Substitutions in an antibody Fv against SdhE

The target is SdhE, a small FAD assembly factor from Pseudomonadota that helps succinate dehydrogenase acquire its flavin.

Target sequence: MTEQLNRLRWRCRRGMLELDAWLEGFLDTAFGHLDPVEQAAFGRLVEQEDMDLYAWLTGQASPPAEFQAVIEKIRKVTSR

Starting Fv, heavy and light chains: VH: QVQLQQSGADLVRPGASVKLSCTASGFTITSVYMHWVKQRPEQGLEWIGRIFPADGDTKYAPKFQDKATLTADTSSNTAYLQLSSLTSEDTAVYYCGRIRYHSSWGQGTTLTVSS VL: DIVMTQSQKLMSTSVGDRVSITCKASQIVNNWLAWYQQKPGQSPKPLIYLASNRQTGVPDRFTGSGSGTDFTLTINNVQSDDLADYFCLQAYQSPLTFGAGTKLELK

A model of the two together, with the target as the first chain:
């Protein structure tokens, strides 16, 4: 696992069960296959606040445009 | 064990359309980009495009924008490449695969376009 | 489009040698560079991803190096089974583009 992946995994662990499952699950399955722009967007996404991430992933709020594509992929890859 | 099984060789006439298939086993295509690549001896390897089957997100090389259509059926774990308005320039071997992390490629499909 | 140049089209070597195959990108691709091996009648076999990471099952005599625009695939202790075409792929920017390949053959 690269240094980039280790750093991202650390950032994905937020201490919220659902959020951790979504973010780490996506990191372990789809992240490595994404384009560079999408990987960079995910990197910026995990810097956002937990409540914003939760609202976007549950569909309670619309994510900013820069995150819309990656949020959709996280939801579709880890759908419940 | 990971495998990508592509459809068999095809011989078609100019002007026709063809739909090539790529069925994955050992992994689920929903969470990866499935890529398609064309290979000709004199032109080498050319990237056609890719699809993210989970959300249907596609991207094509400009050269193939009006030639190729990428689709996927997640229930059958199969990706498809449709080529339209075939010409002799479309005679090639076509590969499907994953690129980057856990890279794997199918065995290739030989397409021959002949009048 | 990013042009990937492999300046050596053909390289002659002997079993046991150390060989370096180069690939140069026309623009910075950071470390989004992969190496593939292809033998006649076969599909490409992945060797290296992200410039320097070996794919599973690839012997450690294959090493990738470089970043930015200049990349090298090094094969230590060449085996007869290593005689093939080798090509690079940049996956930094669409359209993804391949080098034209370097054929490795015995002297």
């Amino acid at each position: 696992m690269t240094e980039q992946l280790n750093r991202l995994r650390w950032r994905c662990r937020r201490g919220m069960l659902e959020l951790d499952a979504w973010l780490e699950g996506f990191l372990d399955t789809a992240f490595g296959h994404l384009d560079p722009v999408e990987q960079a967007a995910f990197g910026r996404l995990v810097e956002q606040e937990d409540m914003d991430l939760y609202a976007w992933l549950t569909g309670q709020a619309s994510p900013p445009a820069e995150f819309q594509a990656v949020i959709e992929k996280i939801r579709k890859v880890t759908s419940r | 064990q990971v495998q990508l099984q592509q459809s068999g060789a095809d011989l078609v006439r100019p002007g026709a359309s063809v739909k090539l298939s790529c069925t994955a086993s050992g992994f689920t295509i929903t969470s990866v980009y499935m890529h398609w690549v064309k290979q000709r001896p004199e032109q080498g390897l050319e990237w056609i495009g890719r699809i993210f089957p989970a959300d249907g997100d596609t991207k094509y090389a400009p050269k193939f924008q009006d030639k190729a259509t990428l689709t996927a059926d997640t229930s059958s774990n199969t990706a498809y490449l449709q080529l339209s308005s075939l010409t002799s320039e479309d005679t090639a071997v076509y590969y499907c695969g994953r690129i980057r992390y856990h890279s794997s490629w199918g065995q290739g499909t030989t397409l021959t376009v002949s009048s | 489009d990013i042009v990937m140049t492999q300046s050596q089209k053909l390289m002659s070597t002997s079993v046991g040698d150390r060989v370096s195959i180069t690939c140069k990108a026309s623009q910075i691709v950071n470390n989004w560079l992969a190496w593939y091996q292809q033998k006649p009648g076969q599909s490409p076999k992945p060797l290296i991803y992200l410039a320097s990471n070996r794919q599973t099952g690839v012997p450690d005599r294959f090493t990738g190096s470089g970043s930015g625009t200049d990349f090298t695939l090094t094969i230590n202790n060449v085996q007869s089974d290593d005689l093939a075409d080798y090509f690079c792929l940049q996956a930094y920017q669409s359209p993804l583009t391949f080098g034209a390949g370097t054929k490795l053959e015995l002297k």

The site is mostly helical, spanning target Thr29 to Gln39, with a loop at Leu34 and Asp35, and a second stretch around Lys73, Lys76 and Val77. The heavy chain initially covers most of it, while the light chain meets Pro36 and Gln39. Numbering runs sequentially along each chain, and antibody residues are labelled heavy or light. All structures and binding outcomes here are computed, and none is measured. Each variant is built on and compared with the reference, the best design up to that point.

1. With threonine in place of heavy Val32, in CDR-H1, the model looks like an improvement. Valine only packs against target His33, whereas the similarly shaped threonine both packs and hydrogen-bonds, which probably explains the gain. Heavy Arg98 also comes to rest on His33 and heavy Arg100 on target Leu34, while heavy Ser31 loses its packing on target Val77. This variant becomes the reference.

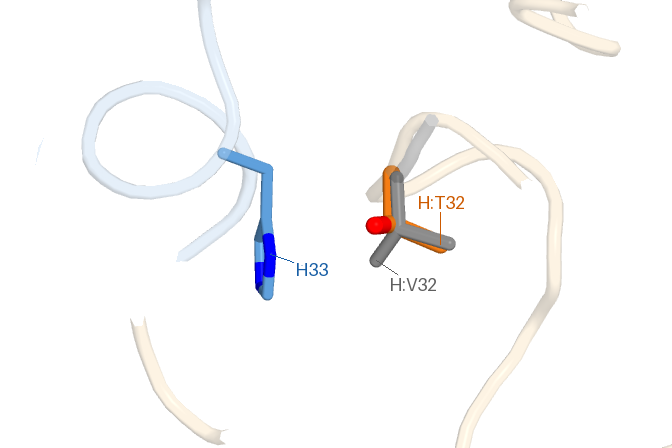
Threonine in place of heavy Val32 beside target His33, with the old side chain gray, the new one orange and target residues blue. Only one of the repeated predictions is pictured each time, with dashes for its possible hydrogen bonds; the description keeps to bonds found in a majority of the models.

2. With tyrosine in place of heavy Arg100, in CDR-H3, the predicted interaction suffers badly. The arginine hydrogen-bonds to the backbone of target His33, lies against Leu34 and Asp35, and forms a salt bridge with Asp35. The variant has no reliable pose, so this reference may depend on those polar contacts. Arginine stays.

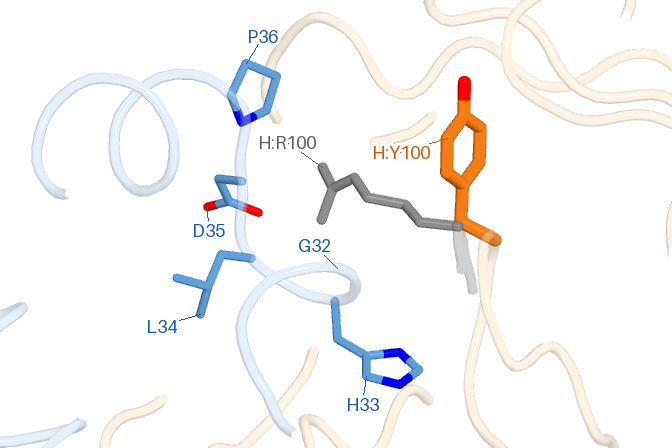
Tyrosine in place of heavy Arg100, overlaid on the earlier pose, with target Gly32 through Pro36.

3. With glutamine in place of heavy Thr32, the complex is predicted to form less readily. Glutamine still lies against target His33 but makes no hydrogen bond. The neighbouring contacts also revert: heavy Arg98 and Arg100 lose their packing on His33 and Leu34, and heavy Ser31 returns to Val77. Polarity alone seems insufficient, and threonine, whose hydroxyl sits close to the backbone, is retained.

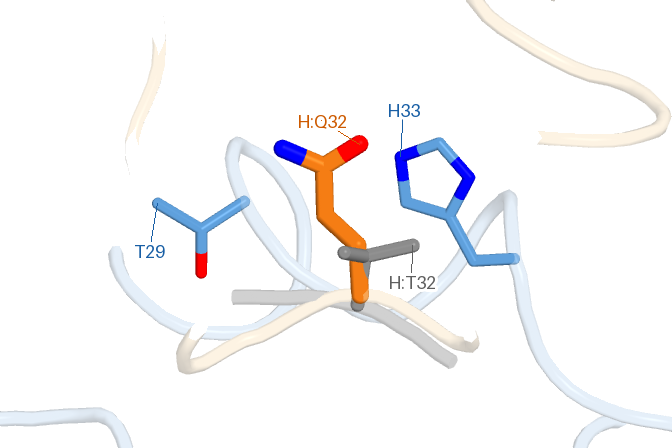
Glutamine in place of heavy Thr32, with target Thr29 and His33.

4. Computationally, the Fv with methionine in place of heavy Phe52, in CDR-H2, compares very unfavorably with the reference. The phenyl ring rests on target Ala30, Lys73 and Val77, bridging both parts of the site. Methionine yields no dependable pose, perhaps because a flexible chain cannot replace a broad, rigid ring. Phenylalanine stays.

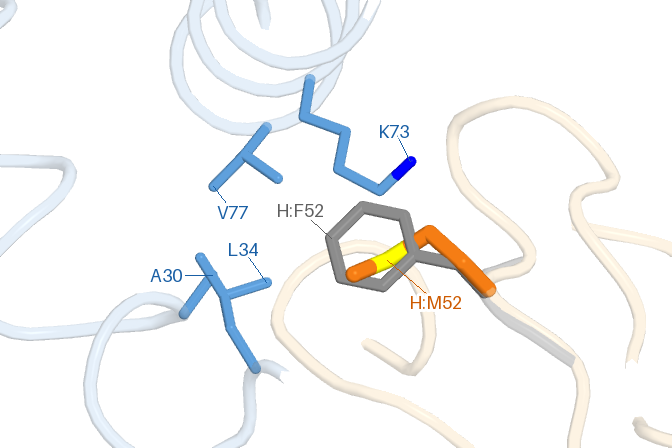
Methionine in place of heavy Phe52, with target Ala30, Leu34, Lys73 and Val77.

5. Given tryptophan in place of heavy Tyr101, in CDR-H3, the Fv is expected to bind about as strongly. The larger ring trades target Leu5 for Phe31 while keeping the contact with Gly32, and heavy Arg100 adds a hydrogen bond to the Leu34 backbone. The bond from the main chain of residue 101 to target His33 survives, which may be why either aromatic serves. Tyrosine is retained.

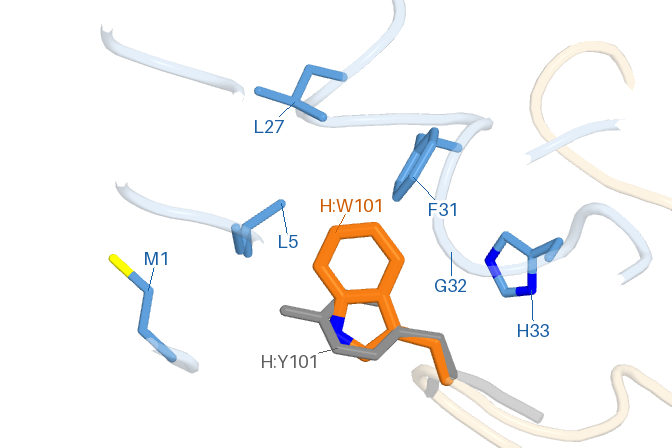
Tryptophan in place of heavy Tyr101, with target Met1, Leu5, Leu27, Phe31, Gly32 and His33.

6. With glycine in place of light Asn53, in CDR-L2, the predicted binder looks neither better nor worse. Neither residue holds a lasting contact with the target. Elsewhere, heavy Arg100 exchanges packing on target Leu34 for a hydrogen bond to its backbone, and heavy Tyr101 picks up target Met1, with no apparent net effect. The reference is unchanged.

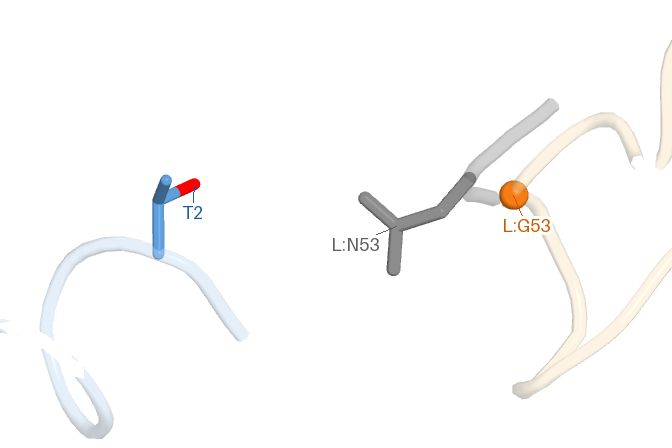
Glycine in place of light Asn53, with target Thr2.

7. Phenylalanine in place of light Tyr92, in CDR-L3, looks like a wash in the model. Both rings sit against target Pro36, a common pairing of an aromatic face with proline, so the hydroxyl appears dispensable. The substitution is not carried forward.

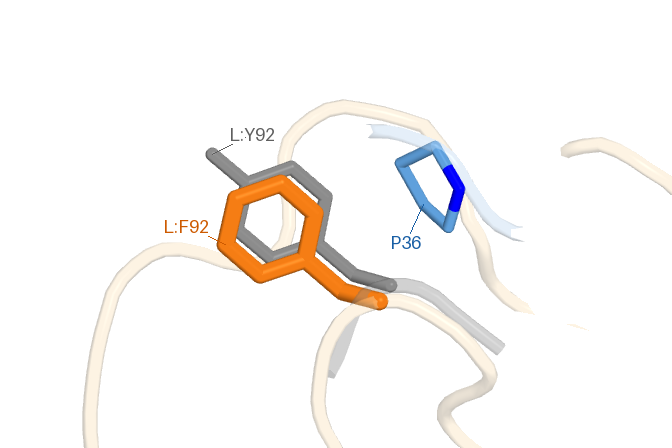
Phenylalanine in place of light Tyr92, with target Pro36.

8. With glutamate in place of heavy Thr30 and asparagine in place of heavy Arg100, the computed interaction suffers severely. Thr30, in CDR-H1, only grazes target Val77, while Arg100 engages His33 through Asp35. The variant has no trustworthy pose. Losing the salt bridge or putting a charge near valine could each contribute, but the effects cannot be separated. Both substitutions are dropped.

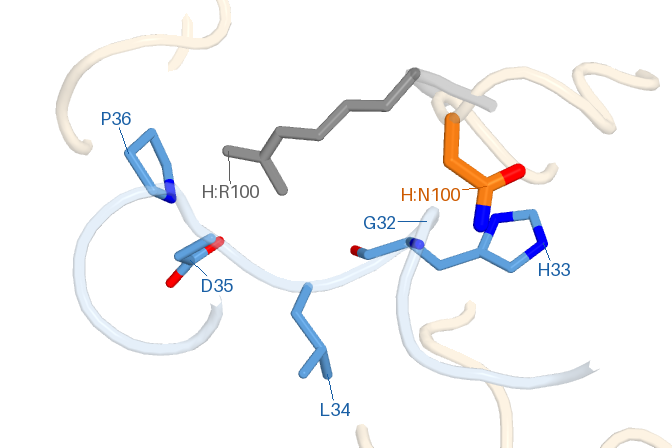
Asparagine in place of heavy Arg100, overlaid on the earlier pose, with target Gly32 through Pro36.

9. With isoleucine in place of heavy Ser31 and phenylalanine in place of light Leu96, the complex is predicted to form more readily. In CDR-H1, serine only brushes target Thr29, Ala30 and His33, whereas isoleucine settles against Thr29. In CDR-L3, leucine has no persistent target contact, and phenylalanine just reaches Asp35. Heavy Arg98 loses its packing on His33. Added nonpolar bulk may improve the fit, though neither substitution can be credited alone. Both enter the new reference.

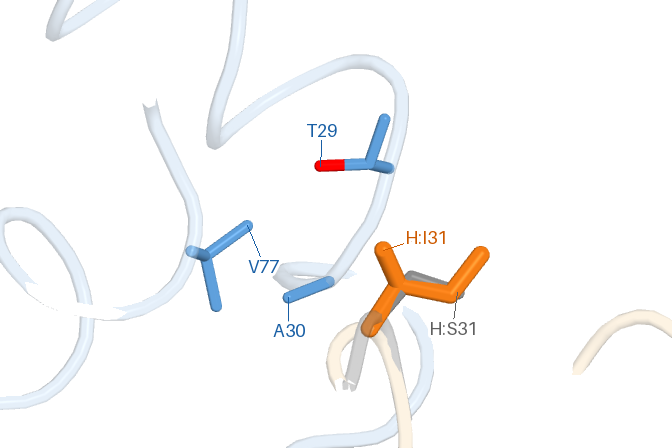
Isoleucine in place of heavy Ser31, with target Thr29, Ala30 and Val77.

10. In the calculation, leucine in place of heavy Phe52 compares very poorly with the reference. No convincing pose remains to replace the ring's contacts with target Ala30, Lys73 and Val77. Leucine is hydrophobic, like methionine, so this patch seems to need the size or flatness of the ring as well. Phenylalanine stays.

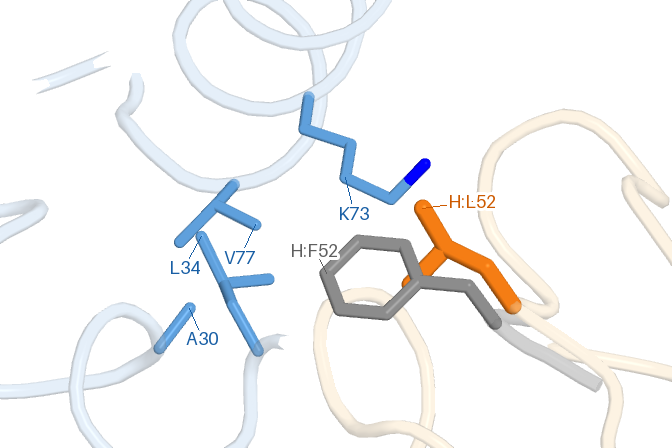
Leucine in place of heavy Phe52, overlaid on the earlier pose, with target Ala30, Leu34, Lys73 and Val77.

11. Given proline in place of heavy Thr32, the Fv is expected to bind far less strongly. Threonine packs and hydrogen-bonds with target His33, and the proline variant cannot be placed with confidence. Valine holds a pose without that bond, so proline probably does further harm by constraining the CDR-H1 backbone. Threonine stays.

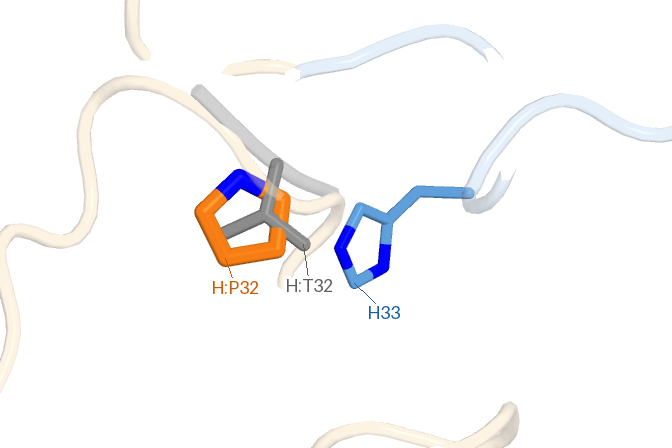
Proline in place of heavy Thr32, with target His33.

12. Tyrosine in place of heavy Arg100, on the present reference, looks like a far better binder in the model. Arginine here packs on target His33, hydrogen-bonds to the His33 and Leu34 backbone, and pairs with Asp35. Tyrosine makes no stable target contact, but heavy Arg50 gains a salt bridge to target Glu38, and light Trp32 gains packing on Asp35. The benefit may be indirect, although the contacts do not fully explain it. The same substitution is strongly unfavorable in variant 2, which lacks only heavy Ile31 and light Phe96, so its effect appears to depend on one or both. This becomes the reference.

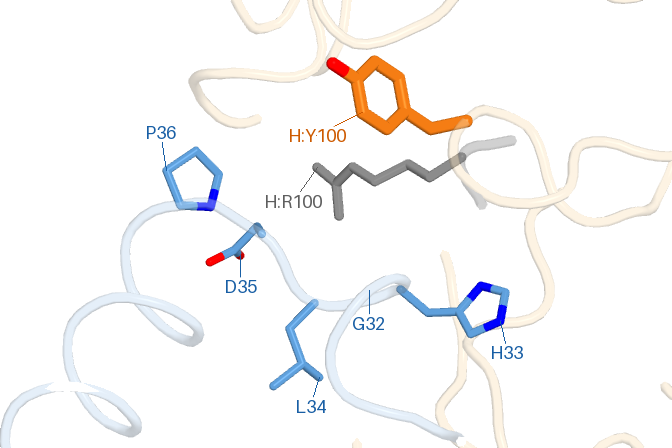
Tyrosine in place of heavy Arg100, with target Gly32 through Pro36.

13. Isoleucine in place of heavy Met34, together with tryptophan in place of light Tyr49, makes essentially no predicted difference. The first lies in CDR-H1 and the second in the framework. Neither position engages the target consistently, before or after, which fits the flat result. Neither substitution is kept.

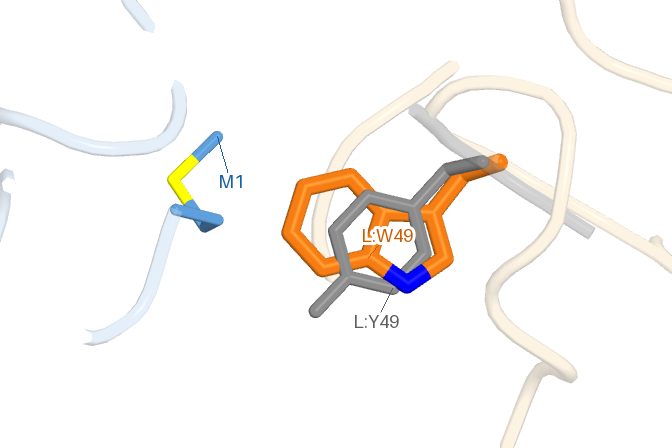
Tryptophan in place of light Tyr49, with target Met1.

14. With isoleucine in place of heavy Phe52 and aspartate in place of heavy Tyr101, the modelled interaction suffers greatly, and no reliable pose emerges. Two rings go at once, one from target Ala30, Lys73 and Val77, the other from Gly32 and His33. The earlier replacements of Phe52 suggest that its loss could suffice, so the effect of aspartate is unknown. The reference stands.

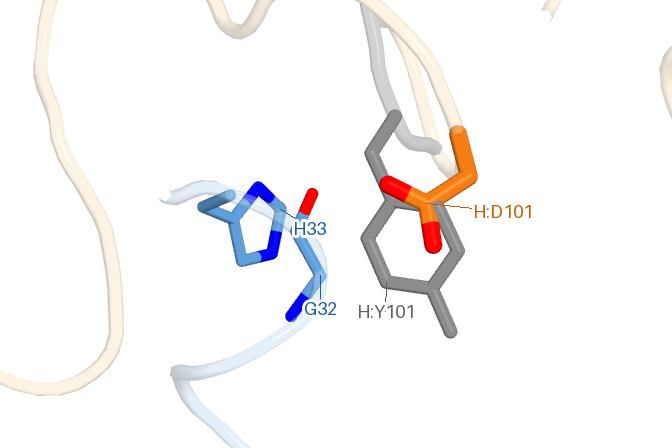
Aspartate in place of heavy Tyr101, overlaid on the earlier pose, with target Gly32 and His33.

15. With tryptophan in place of light Tyr49 on its own, the complex is predicted to form about as readily. The bigger framework ring, like tyrosine, finds no lasting hold on the target. Tyrosine is retained.

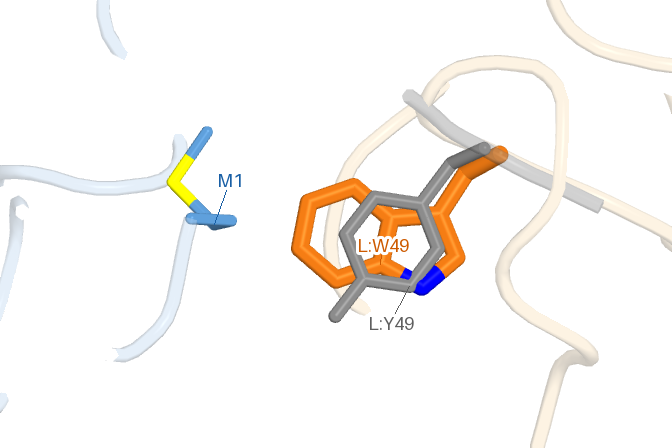
Tryptophan in place of light Tyr49, with target Met1.

16. Computationally, methionine in place of heavy Phe52 falls far short of the present reference. The ring still spans target Ala30, Lys73 and Val77, and methionine again gives no credible pose. The intervening gains evidently do not make up for its loss, and phenylalanine stays.

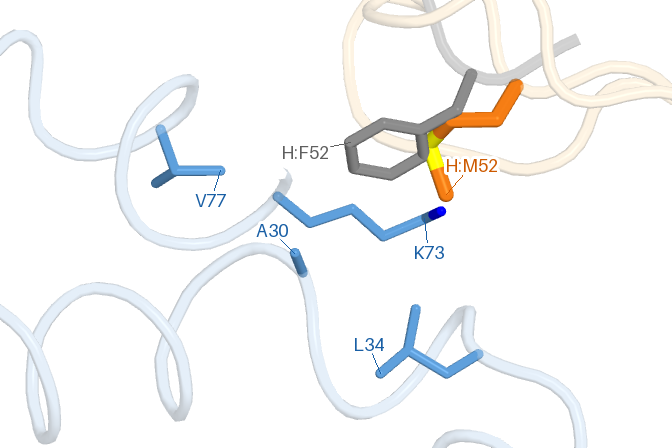
Methionine in place of heavy Phe52, with target Ala30, Leu34, Lys73 and Val77.

17. Given isoleucine in place of heavy Met34 alone, the Fv is expected to bind about as strongly. Neither side chain keeps contact with the target. With variant 15, this suggests that variant 13 combines two neutral substitutions, with no gain masking a loss. Methionine is retained.

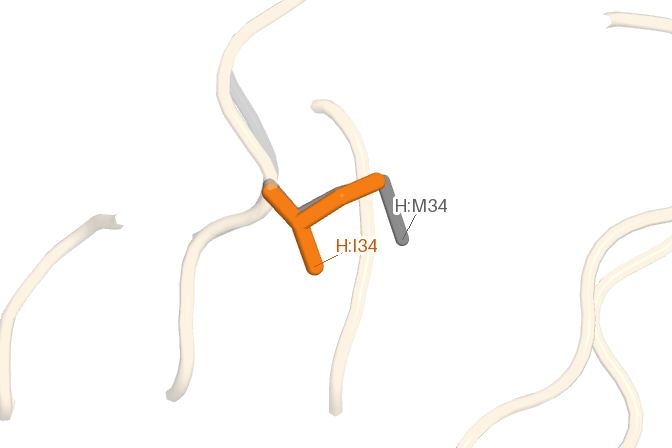
Isoleucine in place of heavy Met34, with no target residue close enough to draw.

The best design overall is variant 12, carrying heavy Ile31, Thr32 and Tyr100 and light Phe96. Its interface is modelled with confidence, and it is predicted to bind far better than the starting Fv.

Final Fv: VH: QVQLQQSGADLVRPGASVKLSCTASGFTITITYMHWVKQRPEQGLEWIGRIFPADGDTKYAPKFQDKATLTADTSSNTAYLQLSSLTSEDTAVYYCGRIYYHSSWGQGTTLTVSS VL: DIVMTQSQKLMSTSVGDRVSITCKASQIVNNWLAWYQQKPGQSPKPLIYLASNRQTGVPDRFTGSGSGTDFTLTINNVQSDDLADYFCLQAYQSPFTFGAGTKLELK

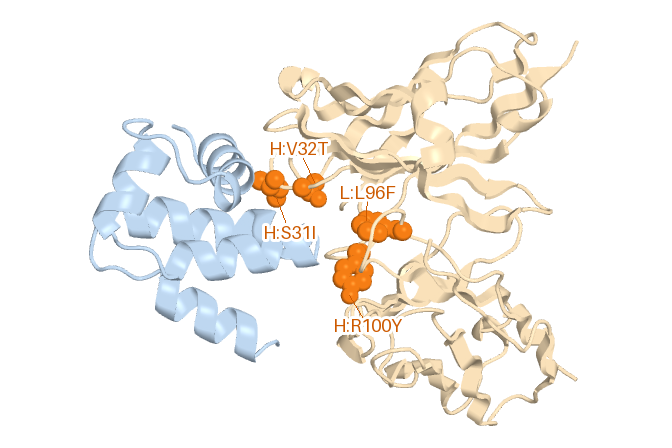
The final complex, with the target pale blue, the Fv pale orange and the side chains that differ from the start as orange spheres.

Against SdhE, the predictions favor phenylalanine at heavy 52, across target Ala30, Lys73 and Val77, and a small hydrogen-bonding threonine at heavy 32, beside His33. Tyrosine or tryptophan serves at heavy 101, against Gly32, and tyrosine or phenylalanine at light 92, against Pro36. Heavy Ile31 and light Phe96 are favored as a pair, and tyrosine at heavy 100 is favored only with that pair in place.

The model also relies on contacts that no variant tests directly. Heavy Arg50 pairs with target Asp35 and Glu38, heavy Asp55 and Asp57 pair with Lys73, and heavy Ala54 and Asp55 lie against Lys76. Heavy Tyr33 meets Leu34 and Glu38, and light Trp32 covers Asp35, Pro36 and Gln39.

The substitutions tried at heavy 34, light 49 and light 53 offer no predicted gain. The predictions argue against aliphatic side chains at heavy 52, glutamine or proline at heavy 32, and replacing heavy Arg100 without regard to the rest of the design.